The target is the FeS cluster biogenesis domain-containing protein of Dehalococcoidia bacterium DG_22.

Target sequence: MVTVTDRATQELRNMLAEASPEEGQTLRLVARAEGGFAVGLDQVRGDDKVVEAGGERVLVIASGLAETLEGAVIDVQETETGPKLTIS

Starting nanobody, numbered sequentially along the chain: QVQLQESGGGLVQAGGSLRLSCAASGSISRFYYMGWYRQAPGKEREFVAAIKRDGSTYYADSVKGRFTISRDNAKNTVYLQMNSLKPEDTAVYYCAVSKTETGLLLYWGQGTQVTVSS

Here is the predicted structure of the unmutated complex.
């Protein structure tokens, strides 16, 4: 299954709060233009893989993408231009 | 808060063209990263094209040479010119913006339907 570090969980919580989600929304993992991943608000779907932290949903991953990420670890790295998700 | 208003979608025959527009409003003065994603039924939302503040452009391989992204920074508007459309381009197209250069947190609109008939 996909693992999310404590550091990435905290950053996901921060971003979710910044995005001001409506009922039924959380962050969805998507590919970035230059490689890697980004997140954006989306409705949770019934076949999504849900990542929780402290009993809160913080990230959803489409089932197909979650299969390709099986065993991966999602972490976050601070950079000069802001936080960046890393997946290993 | 970020408000995005998409327009320009519709029904078009294969080989045709459409131009999508997305206007951004709200409290954000400038976006560093603007672009387009699309989602066909039963598929994941996928990257289409992006343009950064410095003018750098990025395209998915499936659309290179057919789509052109541009932005008008004064109006916080991004455009997607779609030429030589194919049935596989059928999807809901979402405007996406980010306040940061990393583009980690995306804000996107409700989407506009593009349907390409054979």
């Amino acid at each position: 299954m996909v693992t999310v570090t404590d550091r990435a969980t905290q950053e996901l919580r921060n971003m979710l709060a910044e995005a001001s989600p409506e009922e039924g929304q959380t962050l969805r993992l998507v590919a970035r233009a230059e490689g890697g991943f980004a997140v954006g608000l989306d409705q949770v779907r019934g076949d999504d893989k849900v990542v929780e932290a402290g009993g809160e949903r913080v990230l959803v991953i489409a089932s197909g993408l979650a299969e390709t990420l099986e065993g991966a670890v999602i972490d976050v790295q601070e950079t000069e231009t802001g936080p960046k998700l890393t997946i290993s | 808060q970020v408000q995005l208003q998409e327009s320009g979608g519709g029904l078009v025959q294969a080989g045709g063209s459409l131009r999508l527009s997305c206007a951004a409003s709200g409290s954000i003065s400038r976006f560093y990263y603007m672009g387009w994603y699309r989602q066909a039924p039963g598929k994941e939302r996928e990257f289409v094209a992006a343009i950064k503040r410095d003018g750098s452009t990025y395209y998915a391989d499936s659309v290179k040479g057919r789509f052109t992204i541009s932005r008008d920074n004064a109006k916080n508007t991004v455009y997607l010119q779609m030429n030589s459309l194919k049935p596989e381009d059928t999807a809901v197209y979402y405007c996406a913006v980010s306040k940061t250069e990393t583009g980690l947190l995306l804000y996107w609109g409700q989407g506009t339907q593009v349907t390409v008939s054979s």

All structures and binding effects described here are computed, and none has been measured.

## Mutant 1: Y33→D + T100→S

Y33 in the nanobody's CDR1 grazes target A33 and E34, while T100 in CDR3 brushes target T81. The pair is predicted to be harmless but no help, so the starting design remains the baseline. D33 sits near the like charge of target E34, and S100 makes no stable contact. Neither original side chain seems to contribute much here.

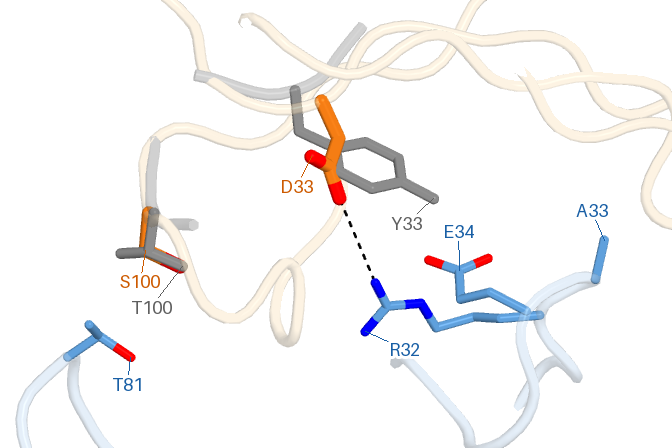
Y33→D + T100→S near target R32, A33, E34 and T81, with old side chains gray, new ones orange and target residues blue. These views use one predicted model apiece and draw its polar contacts as dashes; the discussion ignores those that don't recur across predictions.

## Mutant 2: E101→H + L106→S

In CDR3, E101 lightly touches target E34 and T81. L106 rests against target A38 and pairs its backbone with V39, a target strand residue. This mutant scores far below the baseline and has no reliable bound pose. Losing leucine's packing is a plausible cause, but the two mutations cannot be separated here.

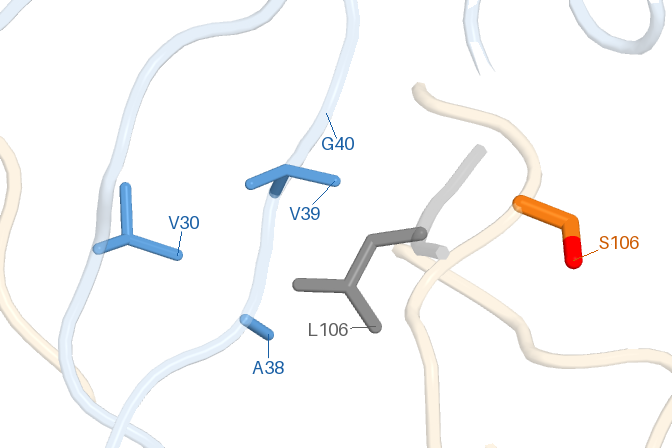
L106→S, laid onto the baseline's pose, beside target V30, A38, V39 and G40.

## Mutant 3: L104→R

L104 in CDR3 nestles against target M15, P83, K84 and L85, and forms a backbone hydrogen bond with V39. Arginine is predicted to be harmful. It keeps the M15 and V39 contacts and reaches target E11 for a salt bridge, but leaves P83, K84 and L85. The new charge pair apparently cannot repay the lost hydrophobic packing.

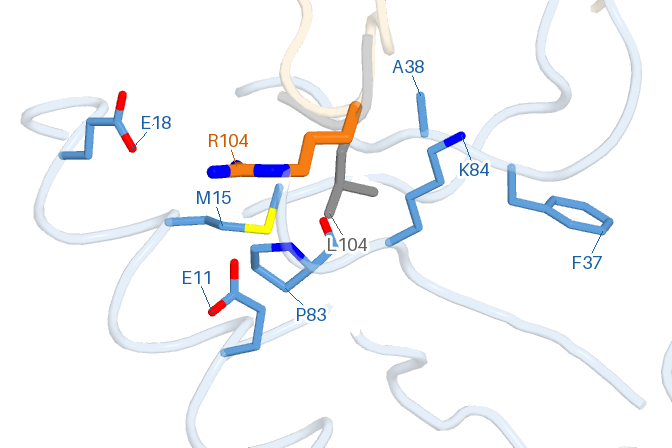
L104→R among target E11, M15, E18, F37, A38, P83 and K84.

## Mutant 4: Y33→Q

The nanobody's Y33 has only glancing contact with target A33 and E34. With glutamine, the design scores level with the baseline and is not kept. Q33 just brushes E34, again suggesting that the ring does little in this setting.

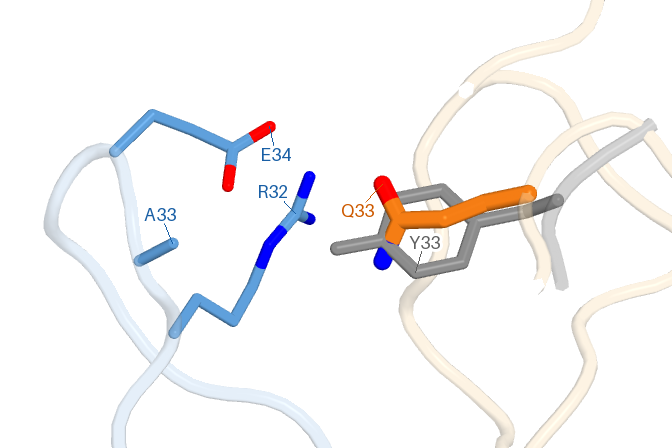
Y33→Q beside target R32, A33 and E34.

## Mutant 5: Y58→F + T102→S

Y58 in CDR2 lies against target A33. T102 in CDR3 packs against the target loop at T81 and G82, and hydrogen-bonds through its backbone to R32 and also to the backbone of P83. There is no predicted gain or loss, and the baseline stands. F58 still meets A33. S102 keeps those hydrogen bonds and trades packing on T81 for a backbone bond to it and contact with K84, so the chemistry is largely conserved.

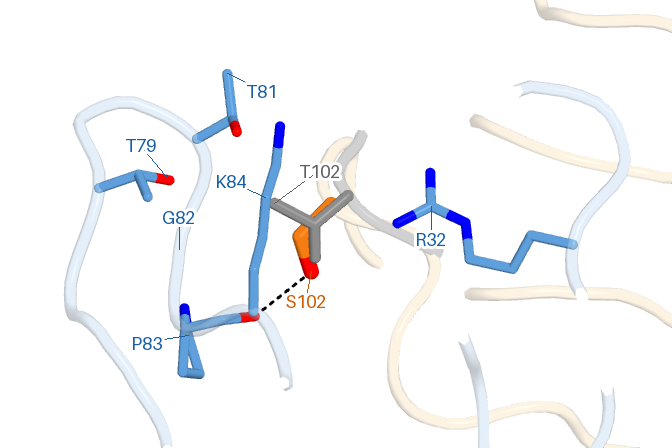
T102→S among target R32, T79, T81, G82, P83 and K84.

## Mutant 6: Y58→F

This mutation alone removes the hydroxyl from the CDR2 ring that rests on target A33. It is predicted to be harmless, with no benefit to carry forward. The ring now leans on target E34 instead, and the hydroxyl appears dispensable.

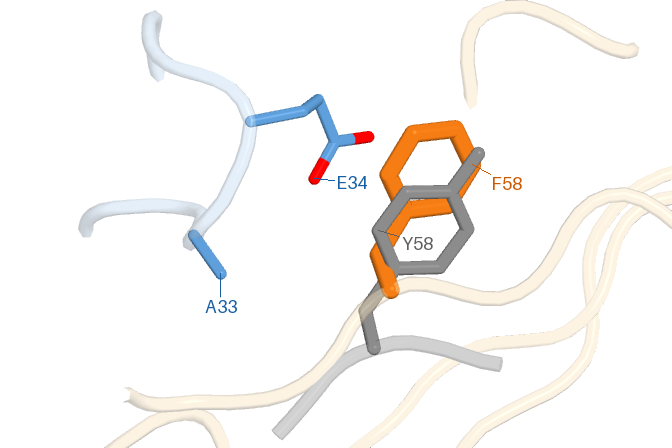
Y58→F next to target A33 and E34.

## Mutant 7: L106→E

The nanobody's L106 covers target A38 while its backbone bonds to V39. Glutamate brings a large predicted loss, and no dependable pose emerges. Burying a charge against this nonpolar strand is probably costly. Together with mutant 2, this suggests that the backbone pairing needs a hydrophobic side chain to support it.

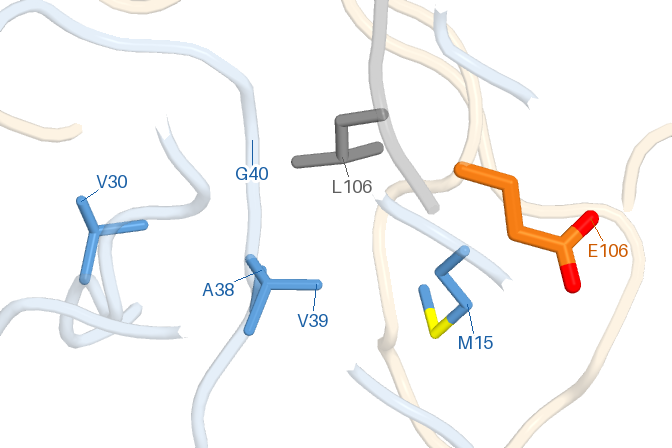
L106→E near target M15, V30, A38, V39 and G40.

## Mutant 8: T102→A

T102 in CDR3 sits against target T81 and G82, with hydrogen bonds to R32 and the P83 backbone. Alanine scores above the baseline, and this mutant becomes the new one.

A102 gives up the P83 bond but gains a backbone bond to target T81 and packing against K84. The framework contacts shift too: nanobody E44 pairs with target R45 and nanobody F47 meets target R32, while nanobody R45 loses its salt bridge to target D42. A small side chain may let the loops settle together. Serine made similar local contacts in mutant 5 without a gain, however, so those contacts are not the whole explanation.

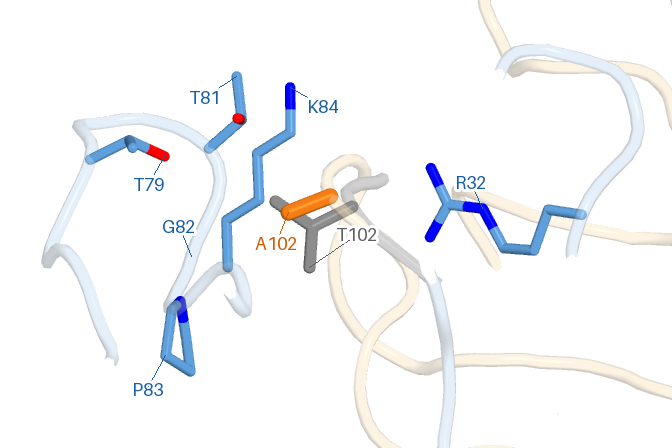
T102→A among target R32, T79, T81, G82, P83 and K84.

## Mutant 9: Y33→D + K99→P

In the current baseline, the nanobody's Y33 packs against target R32 and hydrogen-bonds to E34. K99 in CDR3 grazes target E18. The combination is predicted to be very harmful. D33 forms a salt bridge with R32 but sits close to the negative E34, and P99 has no lasting contact. Proline may distort CDR3, though either mutation could contribute.

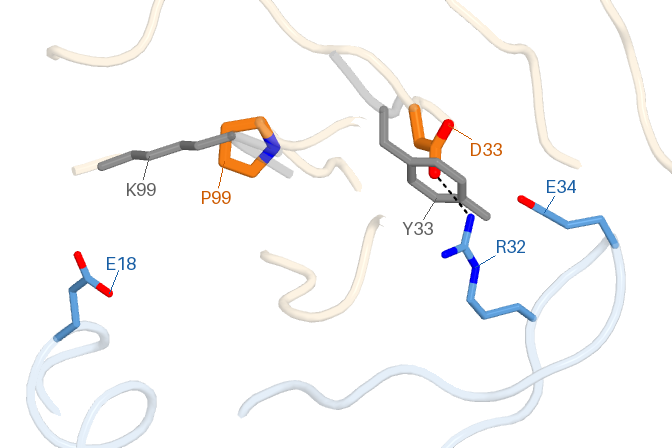
Y33→D + K99→P with target E18, R32 and E34.

## Mutant 10: Y33→D

Aspartate alone now replaces the CDR1 tyrosine that touches target R32 and E34. The mutant scores below the baseline, though less severely than mutant 9, which suggests that K99→P added harm there. D33 again attracts R32 while facing E34's like charge, and nanobody F47 loses its packing on R32. Now that the tyrosine engages both target residues, replacing it seems to carry a cost.

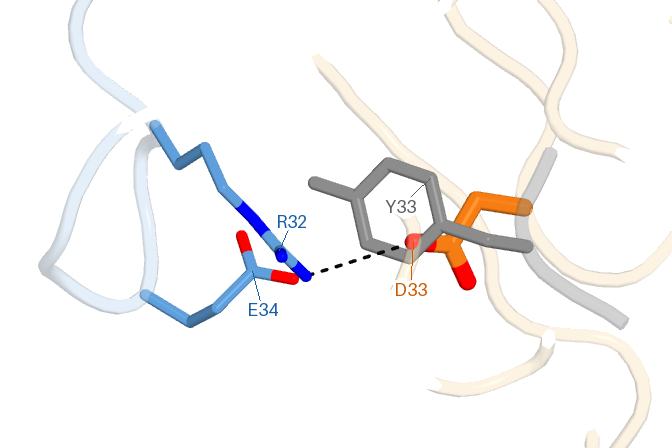
Y33→D beside target R32 and E34.

## Mutant 11: Y33→R

The opposite charge takes the place of the nanobody's Y33 and its contacts with target R32 and E34. The result is a predicted loss. R33 forms a salt bridge with E34 but approaches the positive R32. With both target charges in reach, either sign probably meets repulsion that neutral tyrosine avoids.

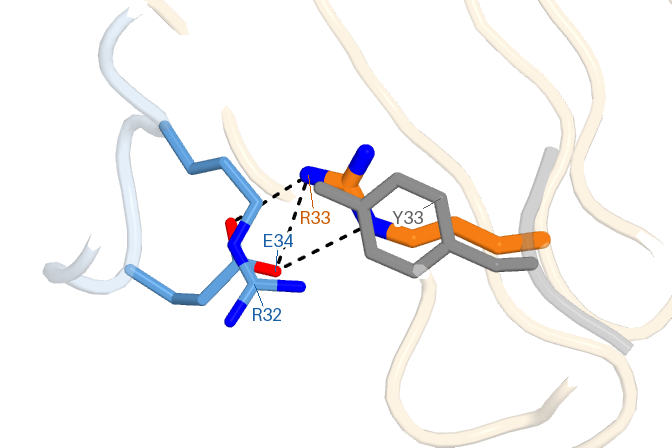
Y33→R beside target R32 and E34.

## Mutant 12: R30→S + Y58→E

R30 in CDR1 has no stable contact with the target, and Y58 in CDR2 now rests on target E34. Together the mutations are predicted to be helpful, and both enter the baseline. S30 also stays clear, while E58 only brushes target R32 and A33. A more negative surface may suit R32, but these light contacts do not establish a cause.

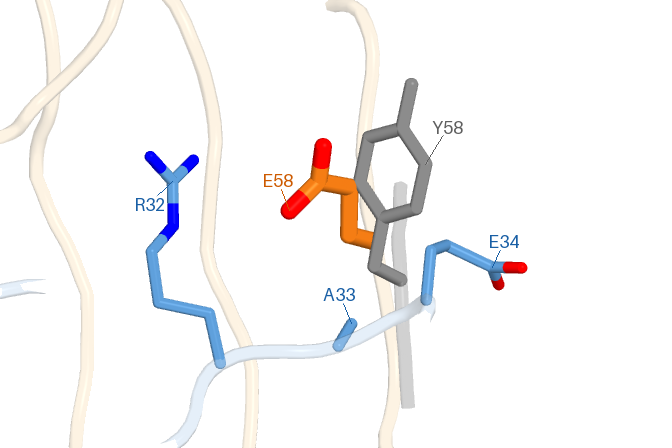
Y58→E near target R32, A33 and E34.

## Mutant 13: E58→Y

The nanobody's E58, lightly touching target R32 and A33, reverts to tyrosine while S30 stays. This scores below the baseline. The ring packs against target A33 and E34 and nanobody K52 pairs with E34, but nanobody F47 loses contact with R32. The reversion shows that glutamate itself contributes to the predicted gain, perhaps by complementing R32's charge. The role of S30 remains unresolved.

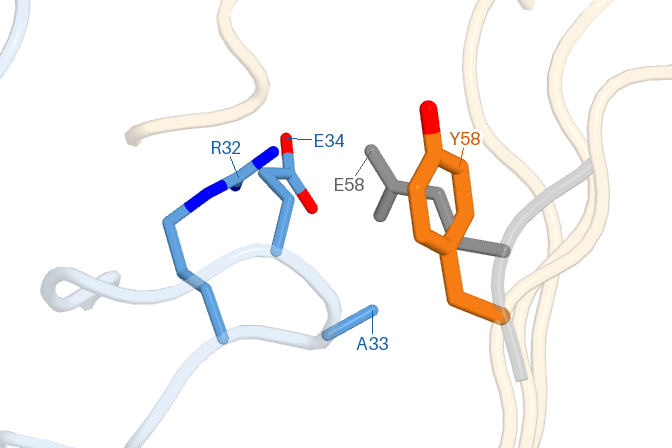
E58→Y near target R32, A33 and E34.

## Mutant 14: R53→W

R53 in CDR2 makes no sustained contact with the target. Tryptophan is predicted to be harmless, and the baseline is unchanged. W53 finds no partner either, so its large hydrophobic surface presumably has nothing to offer here.

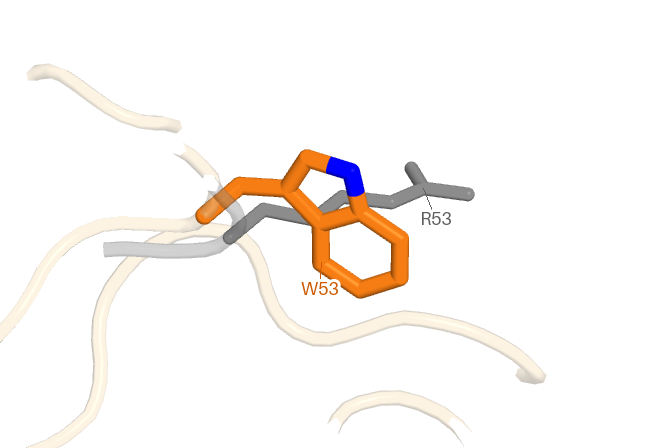
R53→W, with no target residue close enough to be drawn.

## Mutant 15: Y107→A

Y107 in CDR3 hydrogen-bonds to E18 on a target helix. Cutting it back to alanine gives a large predicted loss. A107 no longer reaches the target. Nanobody L105 also leaves target E18, and nanobody L104 loses target A38 and K84. The tyrosine probably braces the neighboring leucines as well as supplying its own bond.

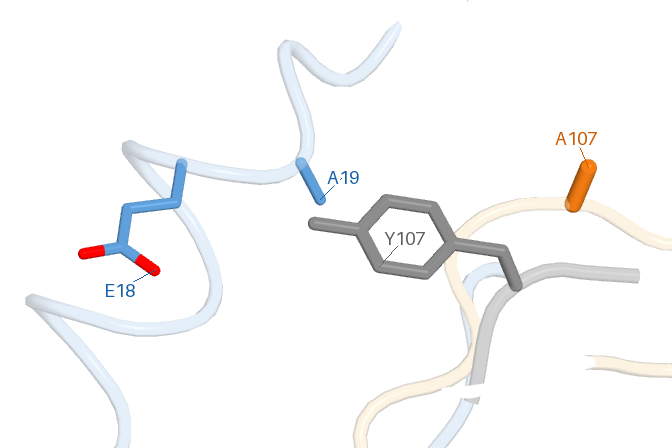
Y107→A beside target E18 and A19.

## Mutant 16: Y32→P

Y32 in CDR1 has no steady partner on the target. With proline, the mutant scores above the baseline and replaces it. P32 makes no contact either, and nanobody Y37 loses a hydrogen bond to the backbone of target A31. Proline might stiffen CDR1 in a useful shape, but the position's contacts do not explain the gain.

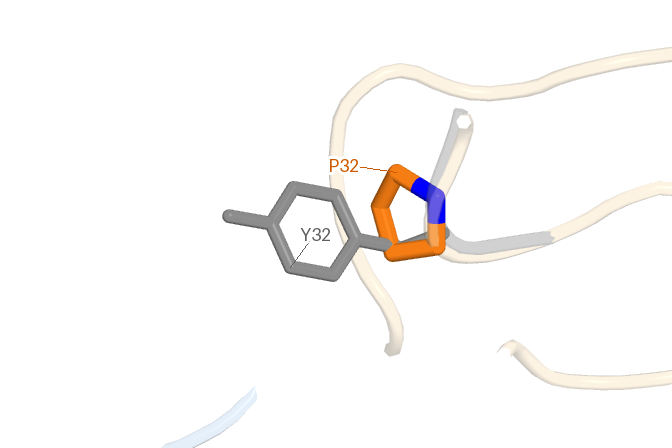
Y32→P, with no target residue close enough to be drawn.

## Mutant 17: Y33→D

With P32 next door, the nanobody's Y33 packs against target R32 but no longer bonds to E34. This time aspartate is predicted to be neutral, and tyrosine stays. D33 forms a salt bridge with R32 without a close approach to E34, although nanobody A102 loses its bond to R32. The absence of that repulsion may explain the difference from mutant 10: a mutation's effect depends on its background.

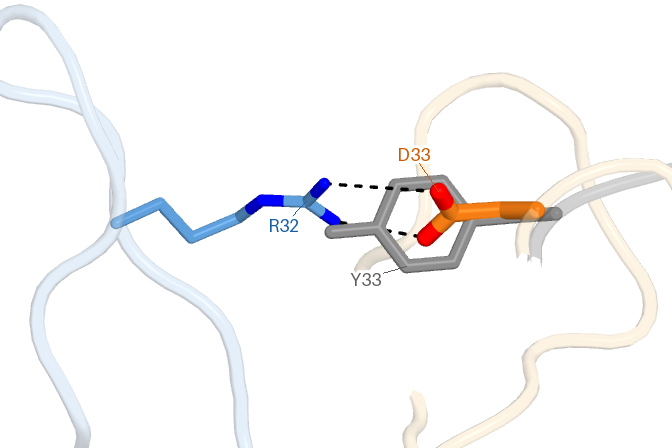
Y33→D beside target R32.

## Mutant 18: L104→N

The nanobody's L104 now packs against target M15, A38, P83, K84 and L85, with its backbone bonded to V39. Asparagine scores below the baseline. It adds hydrogen bonds to the backbones of P83 and L85 but abandons M15 and A38, and nanobody E101 and A102 lose their backbone bonds to target T81. As with arginine, polar contacts seem a poor exchange for hydrophobic fit.

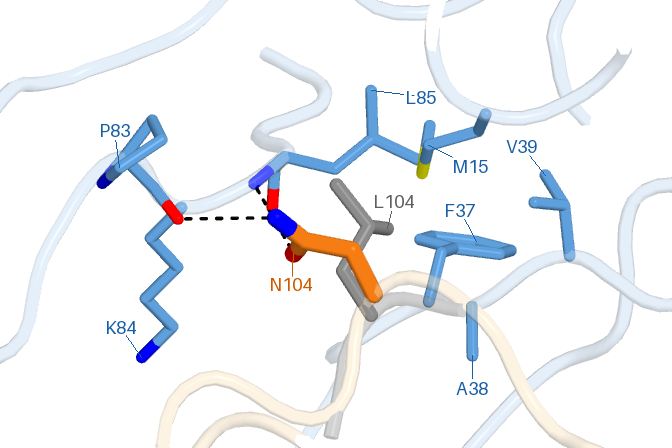
L104→N among target M15, F37, A38, V39, P83, K84 and L85.

## Mutant 19: L104→Y

An aromatic ring replaces the CDR3 leucine lodged among target M15, A38, P83, K84 and L85. It is predicted to be strongly harmful. Y104 keeps the backbone bond to target V39 but packs only against K84. Nanobody K99 loses its salt bridge to target E18, and nanobody E101 lets go of target T81. The ring is probably too bulky for the site, so shape appears to matter along with hydrophobicity.

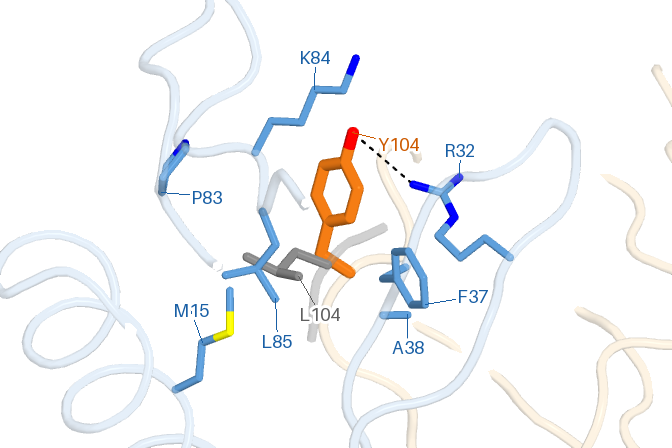
L104→Y among target M15, R32, F37, A38, P83, K84 and L85.

## What the target wants from a binder

The best design is mutant 16, carrying R30→S + Y32→P + Y58→E + T102→A. It scores far above the starting nanobody, with a confidently modelled interface.

Final sequence: QVQLQESGGGLVQAGGSLRLSCAASGSISSFPYMGWYRQAPGKEREFVAAIKRDGSTEYADSVKGRFTISRDNAKNTVYLQMNSLKPEDTAVYYCAVSKTEAGLLLYWGQGTQVTVSS

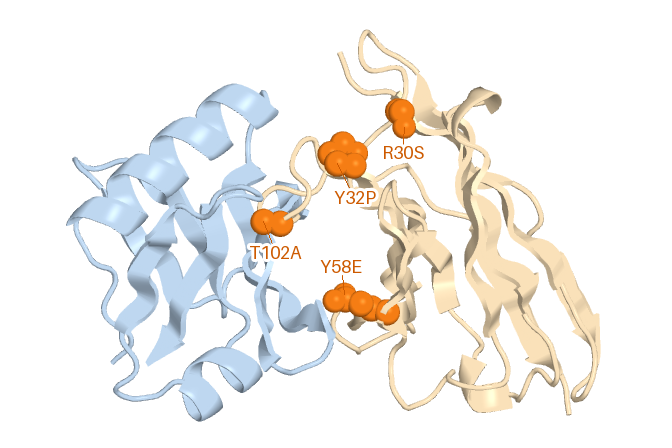
The final complex, with the target pale blue, the nanobody pale orange and side chains that differ from the start as orange spheres.

The predictions favor an interface built around CDR3. Its L104 and L106 pair their backbones with target V39 and place aliphatic side chains against the nonpolar surface around M15, A38 and L85. Y107 bonds to target E18, aided by a salt bridge from K99 and packing from L105. At position 102, small, nonpolar alanine is preferred against the target's T81–G82 loop.

Around target R32, the predictions favor glutamate at nanobody position 58, which forms a salt bridge in the final model, alongside packing from Y33 and F47. Proline at nanobody position 32 helps without touching the target. Framework Y37 and W108 cover target V30, and E44 pairs with target R45, though these positions were never varied.

The changes to avoid are polar or bulky replacements for L104 and polar ones for L106, removal of the Y107 side chain, probably proline at 99, and a charge at 33 when target R32 and E34 are both in reach. In these predictions, a new salt bridge or hydrogen bond does not make up for the loss of well-fitted hydrophobic packing.